The target was the eukaryotic large ribosomal subunit protein eL22.

Target sequence: MVAVRAKVGSRGFTRQRQLAKGKKVFKIDCSIPASDGIFSDDILSNFQQYFQDNVKLNGRKGKLTSKVRVNMRENILSITTTMAYRKKYFKYLTKKFLKKKDLRDWIRILAKGKDTYQLKYFNIQDQEEA

Starting nanobody, numbered sequentially rather than by an antibody scheme: QVQLVESGGGLVQPGGSLRLSCAASGFTFINYVFNWYRQVPGQGLEWVTSIFSRDLPFYADSVKGRFTVSRDNPKSTVSLQMNSLKPEDTGVYYCMARDYVNVDDVHWGQGTQVTVSS

Predicted complex (target, then binder):
């Protein structure tokens, strides 16, 4: 589900957020796999680029404006935006990236606060294999 | 009591091969990701390779195509086959294990010396 919608004249909106008028920061903390070297600098750069290319704005990929900024700092991916995104959207994109890197079976994405996810490893016994 | 014991280091000529071994005891082997790091003279600790429990390996760019990591879960051992060795591969090689569940649960071996000298 991607809901990138401009809402004008806002009084009739779902009463979602005063945050829809301000900036919000979402984070994906890659510190653990980065410290183990599994997320190399190249993988971290690819992850940042993947978000640049795949986050939808107004229904379109690859055309982010100043309204959505993606930065990588200290092994944490940050998405700063004035648009109304759900945090689960960024979890979804992270899952797709991990699948492209053949890491999805090993790296789980866990909530770490309101707008932050952290990458950790699966316990092998929790993996869903045939 | 958790132990990781590396072996198989030594002196080898450039272009030669070595096979390192890491024997693990005192924990449930399949619950851990195993890593090889090396301490290169004059440099910090460098990640070399990792292997996940289903034999999924990852390699540093500097060793891809030359090194092969494997694990033998029944024998609780991790191996590093190092081929086409170069002088810049010289260093102390450490085995390190990290628990999938408690990621702060990290164990290091004492290291084994690898020297590649012409």
């Amino acid at each position: 589900m991607v809901a990138v919608r401009a809402k004008v004249g806002s009084r009739g909106f779902t009463r979602q957020r005063q945050l829809a008028k301000g900036k919000k920061v979402f984070k994906i903390d890659c510190s653990i796999p980065a410290s183990d070297g599994i997320f190399s600098d190249d993988i971290l750069s690819n992850f940042q680029q993947y978000f640049q290319d795949n986050v939808k704005l107004n229904g379109r990929k690859g055309k982010l404006t100043s309204k959505v900024r993606v930065n990588m700092r200290e092994n944490i991916l940050s998405i700063t935006t004035t648009m109304a995104y759900r945090k689960k959207y960024f979890k979804y994109l992270t899952k797709k990236f991990l699948k492209k890197k053949d890491l999805r079976d090993w790296i789980r994405i866990l909530a770490k606060g309101k707008d932050t996810y952290q990458l950790k490893y699966f316990n092998i016994q929790d993996q869903e294999e045939a | 009591q958790v132990q990781l014991v590396e072996s198989g280091g030594g002196l080898v000529q450039p272009g030669g091969s070595l096979r390192l071994s890491c024997a693990a005891s005192g924990f449930t082997f399949i619950n851990y990701v195993f890593n090889w790091y090396r301490q290169v003279p004059g440099q910090g600790l460098e990640w070399v390779t990792s292997i996940f429990s289903r034999d999924l390996p990852f390699y540093a760019d500097s060793v891809k195509g030359r090194f092969t990591v494997s694990r033998d879960n029944p024998k609780s051992t991790v191996s590093l086959q190092m081929n086409s060795l170069k002088p810049e591969d010289t260093g102390v090689y450490y085995c390190m294990a990290r628990d999938y569940v408690n990621v702060d649960d990290v164990h290091w071996g004492q290291g084994t010396q690898v020297t590649v000298s012409s």

Every structure and effect on binding described here was computed, not measured.

The first mutant combined L56Y in the binder's CDR2 with R98V in CDR3, and predicted affinity decreased. Neither it nor the starting design could be placed reliably on the target, so contacts offered no explanation. The starting design remained the current lead.

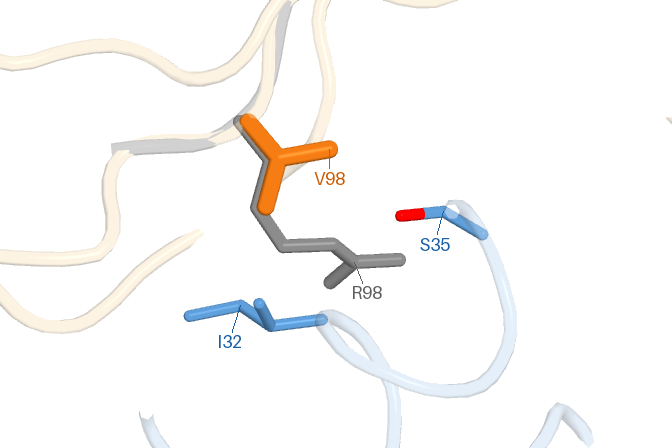
R98V near target Ile32 and Ser35, with the old binder overlaid on the new pose, the old side chain gray, the new one orange and target residues blue. Only one of the repeated predictions is pictured each time, with dashes for its possible hydrogen bonds; some don't hold up in repeat predictions, and the text doesn't count them.

F52Y, in CDR2, was predicted to bind more weakly than the current lead. The replacement added a hydroxyl to the aromatic ring, but the binding mode stayed uncertain, and Phe52 was kept.

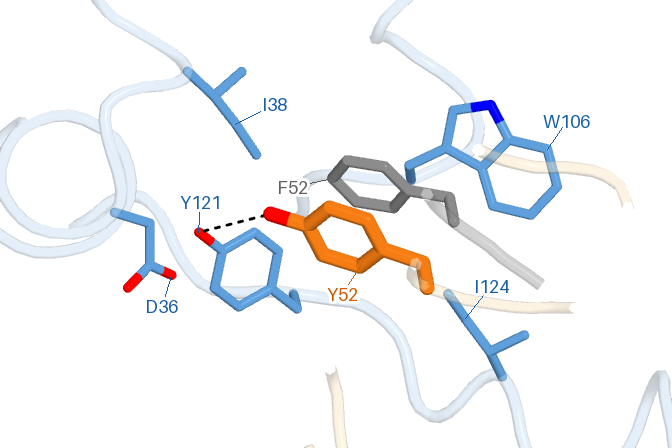
F52Y beside target Ile38, Trp106 and Tyr121.

Pairing F52Y with R98L also lowered predicted affinity. Again no dependable pose emerged to explain the result, and neither replacement was carried forward.

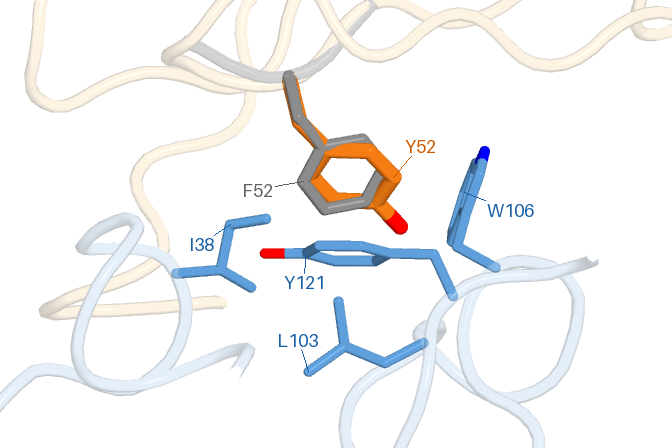
F52Y near target Ile38, Leu103, Trp106 and Tyr121, with the old binder overlaid on the new pose.

With F52L, predicted affinity increased, and this mutant became the current lead. The complex now had a credible pose, in which Leu52 rested against the target's Ile38 and Trp106. A branched aliphatic side chain apparently fitted this hydrophobic patch better than either aromatic ring had.

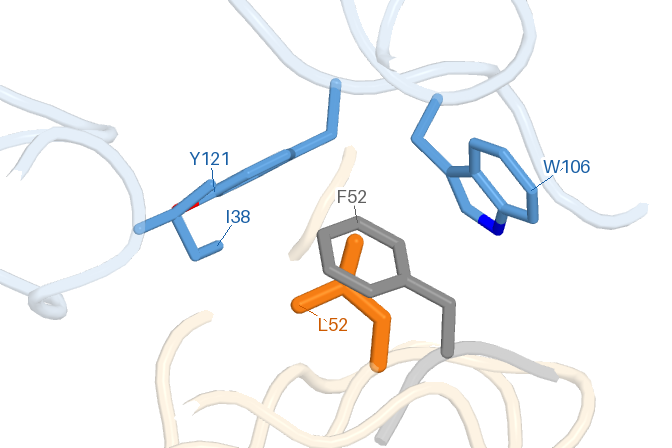
F52L with target Ile38, Trp106 and Tyr121.

The R98A mutant was predicted to bind far more weakly. In the current lead, Arg98 hydrogen-bonded to target Ser35 and lay against Asp36, forming a salt bridge with it. Alanine had neither the reach nor the polar groups for this, which probably explained why the pose became uncertain.

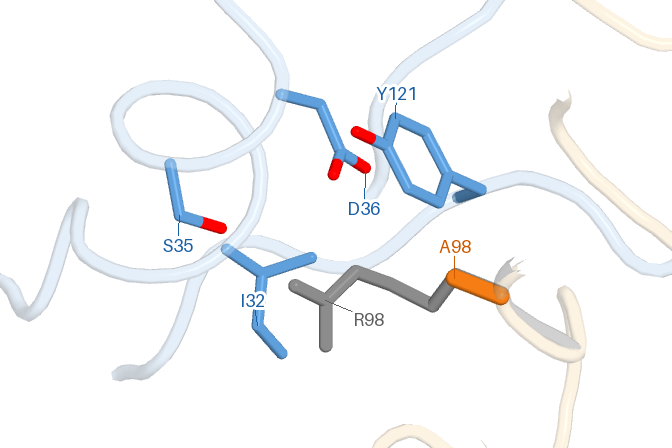
R98A overlaid on the earlier pose, near target Ile32, Ser35, Asp36 and Tyr121.

N35Q, in CDR1, left predicted affinity essentially unchanged. The binder's Asn35 touched target Asp36, and the longer glutamine added a hydrogen bond to it. Elsewhere, the backbone of binder Ser53 gained a bond to target Trp106, and binder Asp61 no longer sat near the like-charged target Asp42. These seemingly helpful changes brought no clear benefit, and Asn35 stayed.

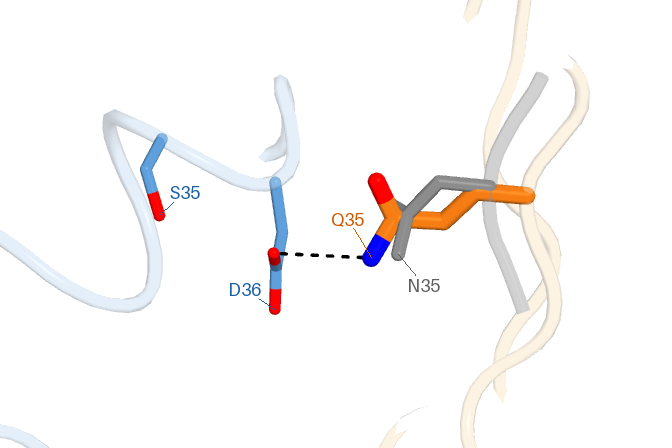
N35Q beside target Ser35 and Asp36.

R98H was predicted to bind about as tightly as the current lead and was not adopted. Histidine gave up the salt bridge and the bond to target Ser35, but still touched Asp36 and hydrogen-bonded to it. Binder Asn35 also gained a bond to Asp36, while framework Trp47 lost its bond to that residue's backbone and binder Val33 lost contact with target Tyr121. A well-placed hydrogen bond thus seemed able to stand in for the salt bridge.

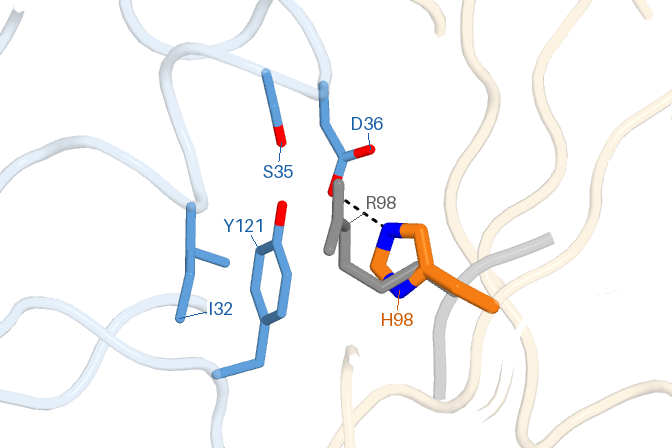
R98H with target Ile32, Ser35, Asp36 and Tyr121.

The CDR1 replacement V33L raised predicted affinity and entered the current lead. Valine had touched only target Tyr121, whereas the longer leucine reached Asp36 too, plausibly filling the space between them. Binder Asn35 and Ser53 gained hydrogen bonds to Asp36 and Trp106, respectively, although binder Trp47 lost its bond to the Asp36 backbone.

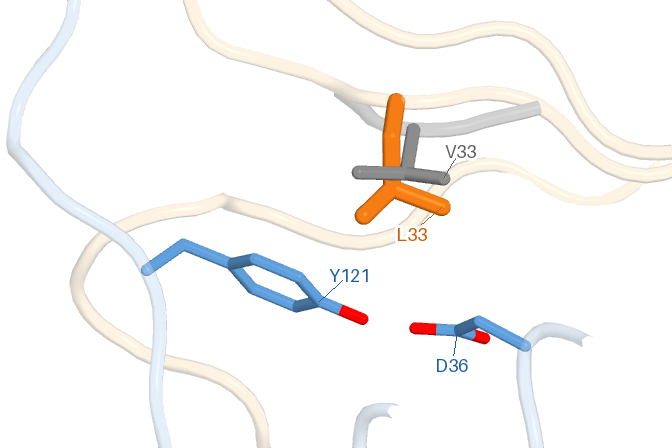
V33L beside target Asp36 and Tyr121.

With R98Y, predicted affinity decreased sharply. Arginine's bonds to target Ser35 and Asp36 gave way to a complex with no reliable pose. Tyrosine could in principle donate a hydrogen bond, like histidine, but its larger ring may have held the donor in an unsuitable place.

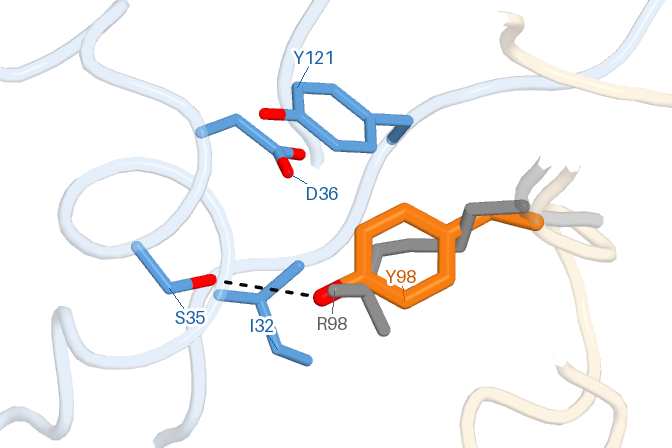
R98Y near target Ile32, Ser35, Asp36 and Tyr121.

I30R, in CDR1, was predicted to bind more tightly and was carried forward. Isoleucine had only grazed target Ile124. Arginine settled against it and formed a salt bridge with target Glu128, suggesting that a long stem with a positive tip suited these hydrophobic and acidic helix residues. Target Gln127 was also drawn in, with binder Ser53 hydrogen-bonding to it, Arg54 bonding to its backbone and Tyr100 lying against it.

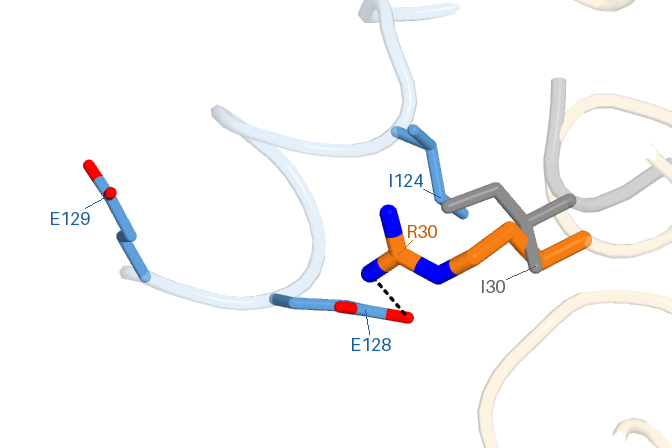
I30R with target Ile124, Glu128 and Glu129.

R54K, in CDR2, caused a large drop in predicted affinity. Arg54 had formed a salt bridge with target Asp105, leaned on Trp106 and bonded to the Gln127 backbone, whereas lysine merely brushed Gln127 and Glu128. Binder Arg30 also lost its salt bridge and Ser53 its hydrogen bonds to Trp106, despite some new packing by Leu52 and Ser53. Charge alone seemed insufficient without arginine's flat, multiply hydrogen-bonding guanidinium group.

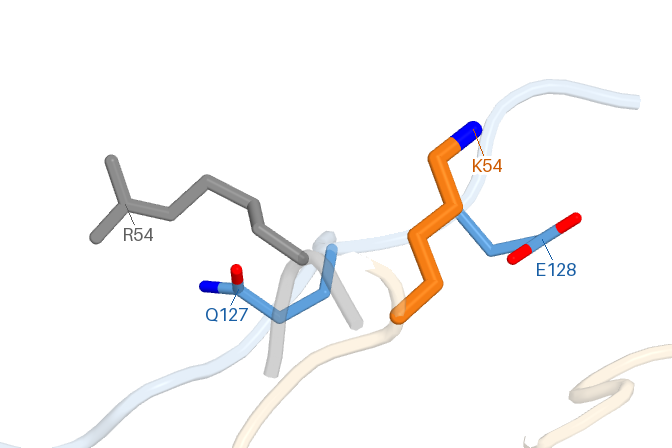
R54K near target Gln127 and Glu128, with the old binder overlaid on the new pose.

Together, L56R and P57T in CDR2 increased predicted affinity, and both joined the current lead. Arg56 preserved leucine's contact with target Trp106 and added a hydrogen bond to the backbone of target Asp102. Neither proline nor threonine at position 57 touched the target consistently. The new bond or altered loop flexibility could have helped, but the two replacements were not tested separately.

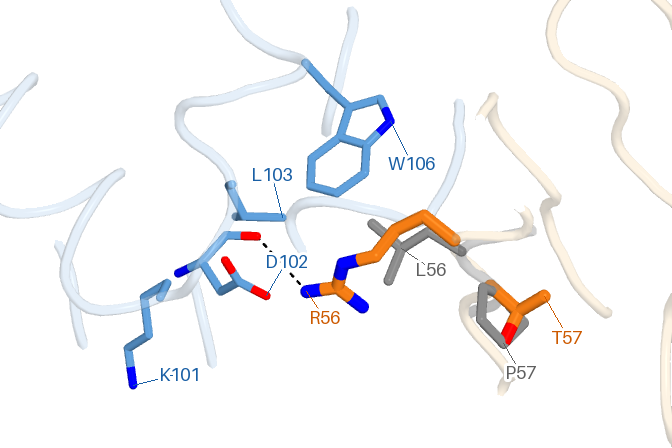
L56R and P57T with target Lys101, Asp102, Leu103 and Trp106.

The R54D mutant was predicted to bind much more weakly. Aspartate still touched target Trp106 but lost arginine's links to Asp105 and Gln127, and its negative charge was probably unwelcome near Asp105. Binder Leu52 parted from target Ile38, and Ser53 lost its bonds to Trp106. A new contact between binder Val103 and target Lys120 did not compensate.

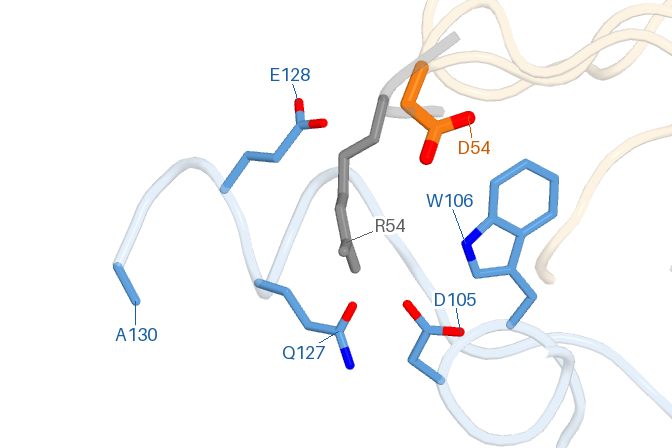
R54D near target Asp105, Trp106, Gln127 and Glu128.

For Y100A, in CDR3, predicted affinity fell steeply. The tyrosine had spread across target Tyr121, Ile124 and Gln127, while alanine reached only Ile124. Binder Arg54 also traded its salt bridge with Asp105 for a bond to that residue's backbone. The large ring likely covered a surface that a methyl group could not.

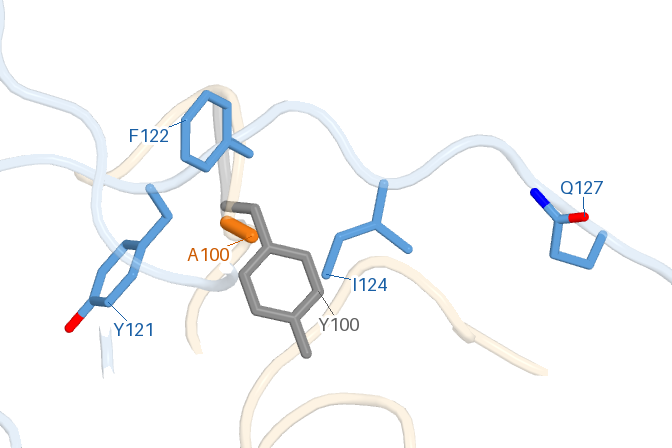
Y100A with target Tyr121, Phe122, Ile124 and Gln127.

L52F, restoring the starting residue, greatly decreased predicted affinity. Phenylalanine kept the contacts with target Ile38 and Trp106 and even added Tyr121, but the neighboring binder Ser53 lost its hydrogen bonds to Trp106 and Gln127. The ring's bulk may have displaced that neighbor, costing more than the extra packing returned.

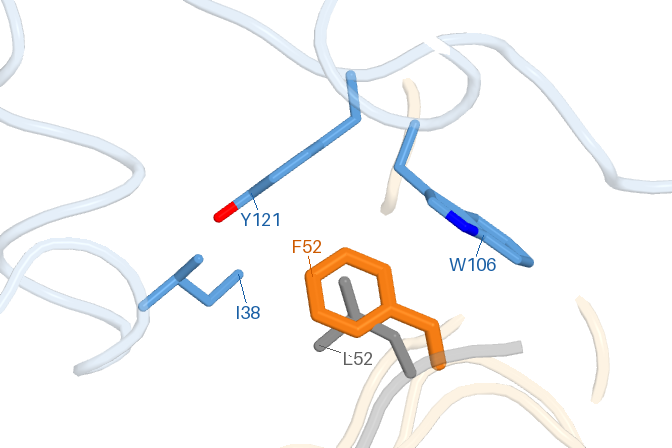
L52F beside target Ile38, Trp106 and Tyr121.

Predicted affinity held steady with N35R, which was not retained. In place of asparagine's hydrogen bond to target Asp36, arginine lay against that residue, formed a salt bridge with it and bonded to the backbone of target Ser35. Binder Trp47, however, no longer rested on Asp36, which perhaps offset the gains.

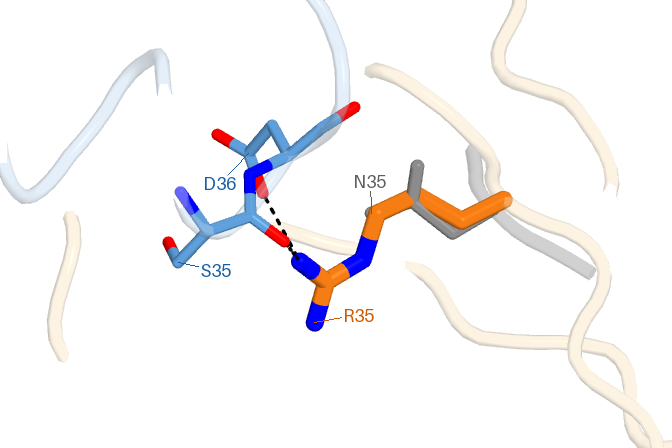
N35R beside target Ser35 and Asp36.

R98T was predicted to bind far more weakly than the current lead. As with alanine and tyrosine, the pose became unreliable. Although polar, threonine was presumably too short to take over arginine's bonds to target Ser35 and Asp36.

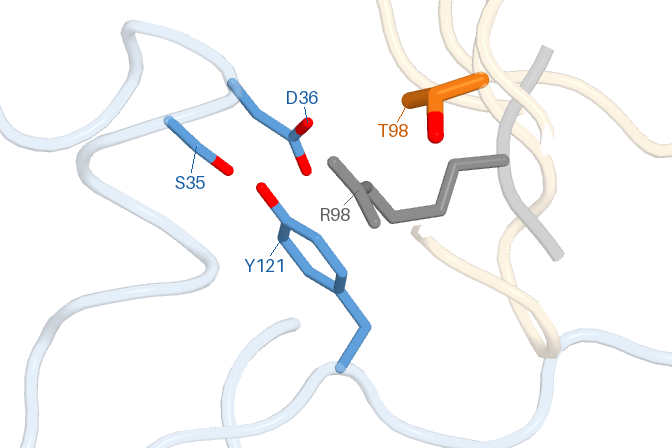
R98T near target Ser35, Asp36 and Tyr121.

The best design overall carried I30R, V33L, F52L, L56R and P57T. It had a confidently modelled interface and was predicted to bind far more tightly than the starting nanobody.

Final sequence: QVQLVESGGGLVQPGGSLRLSCAASGFTFRNYLFNWYRQVPGQGLEWVTSILSRDRTFYADSVKGRFTVSRDNPKSTVSLQMNSLKPEDTGVYYCMARDYVNVDDVHWGQGTQVTVSS

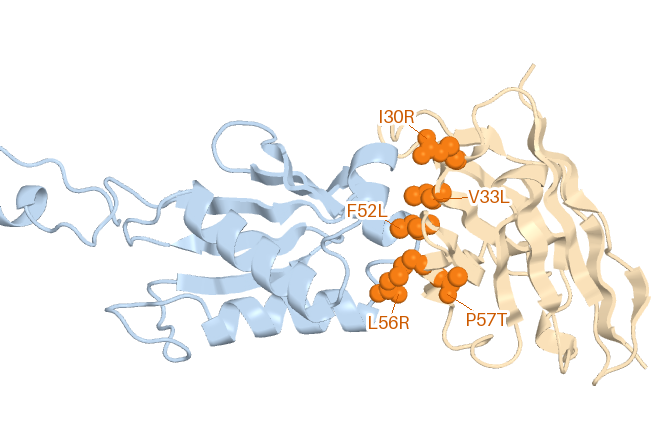
The whole final complex, with the target pale blue, the binder pale orange and side chains that differ from the start as orange spheres.

Taken together, the predictions favored a binder that combined snug hydrophobic packing with hydrogen-bond donors and positive charges facing the target's acidic residues. Around target Ser35 and Asp36, this meant binder Arg98, with histidine the only tested substitute that held up, and leucine at 33. Binder Tyr37, Trp47 and Ser50 bonded to the target backbone there, though they were never varied, and position 35 accepted asparagine, glutamine or arginine about equally.

Around target Ile38, Asp105 and Trp106, the predictions favored leucine at binder position 52, an undisturbed Ser53 and arginine at 54, along with Arg56 and Thr57 as a pair. Across target Tyr121 to Glu128, they favored the binder's broad Tyr100 ring and an arginine at 30. The choices to avoid were aromatic rings at 52, lysine or aspartate at 54, alanine at 100, and short side chains or tyrosine at 98.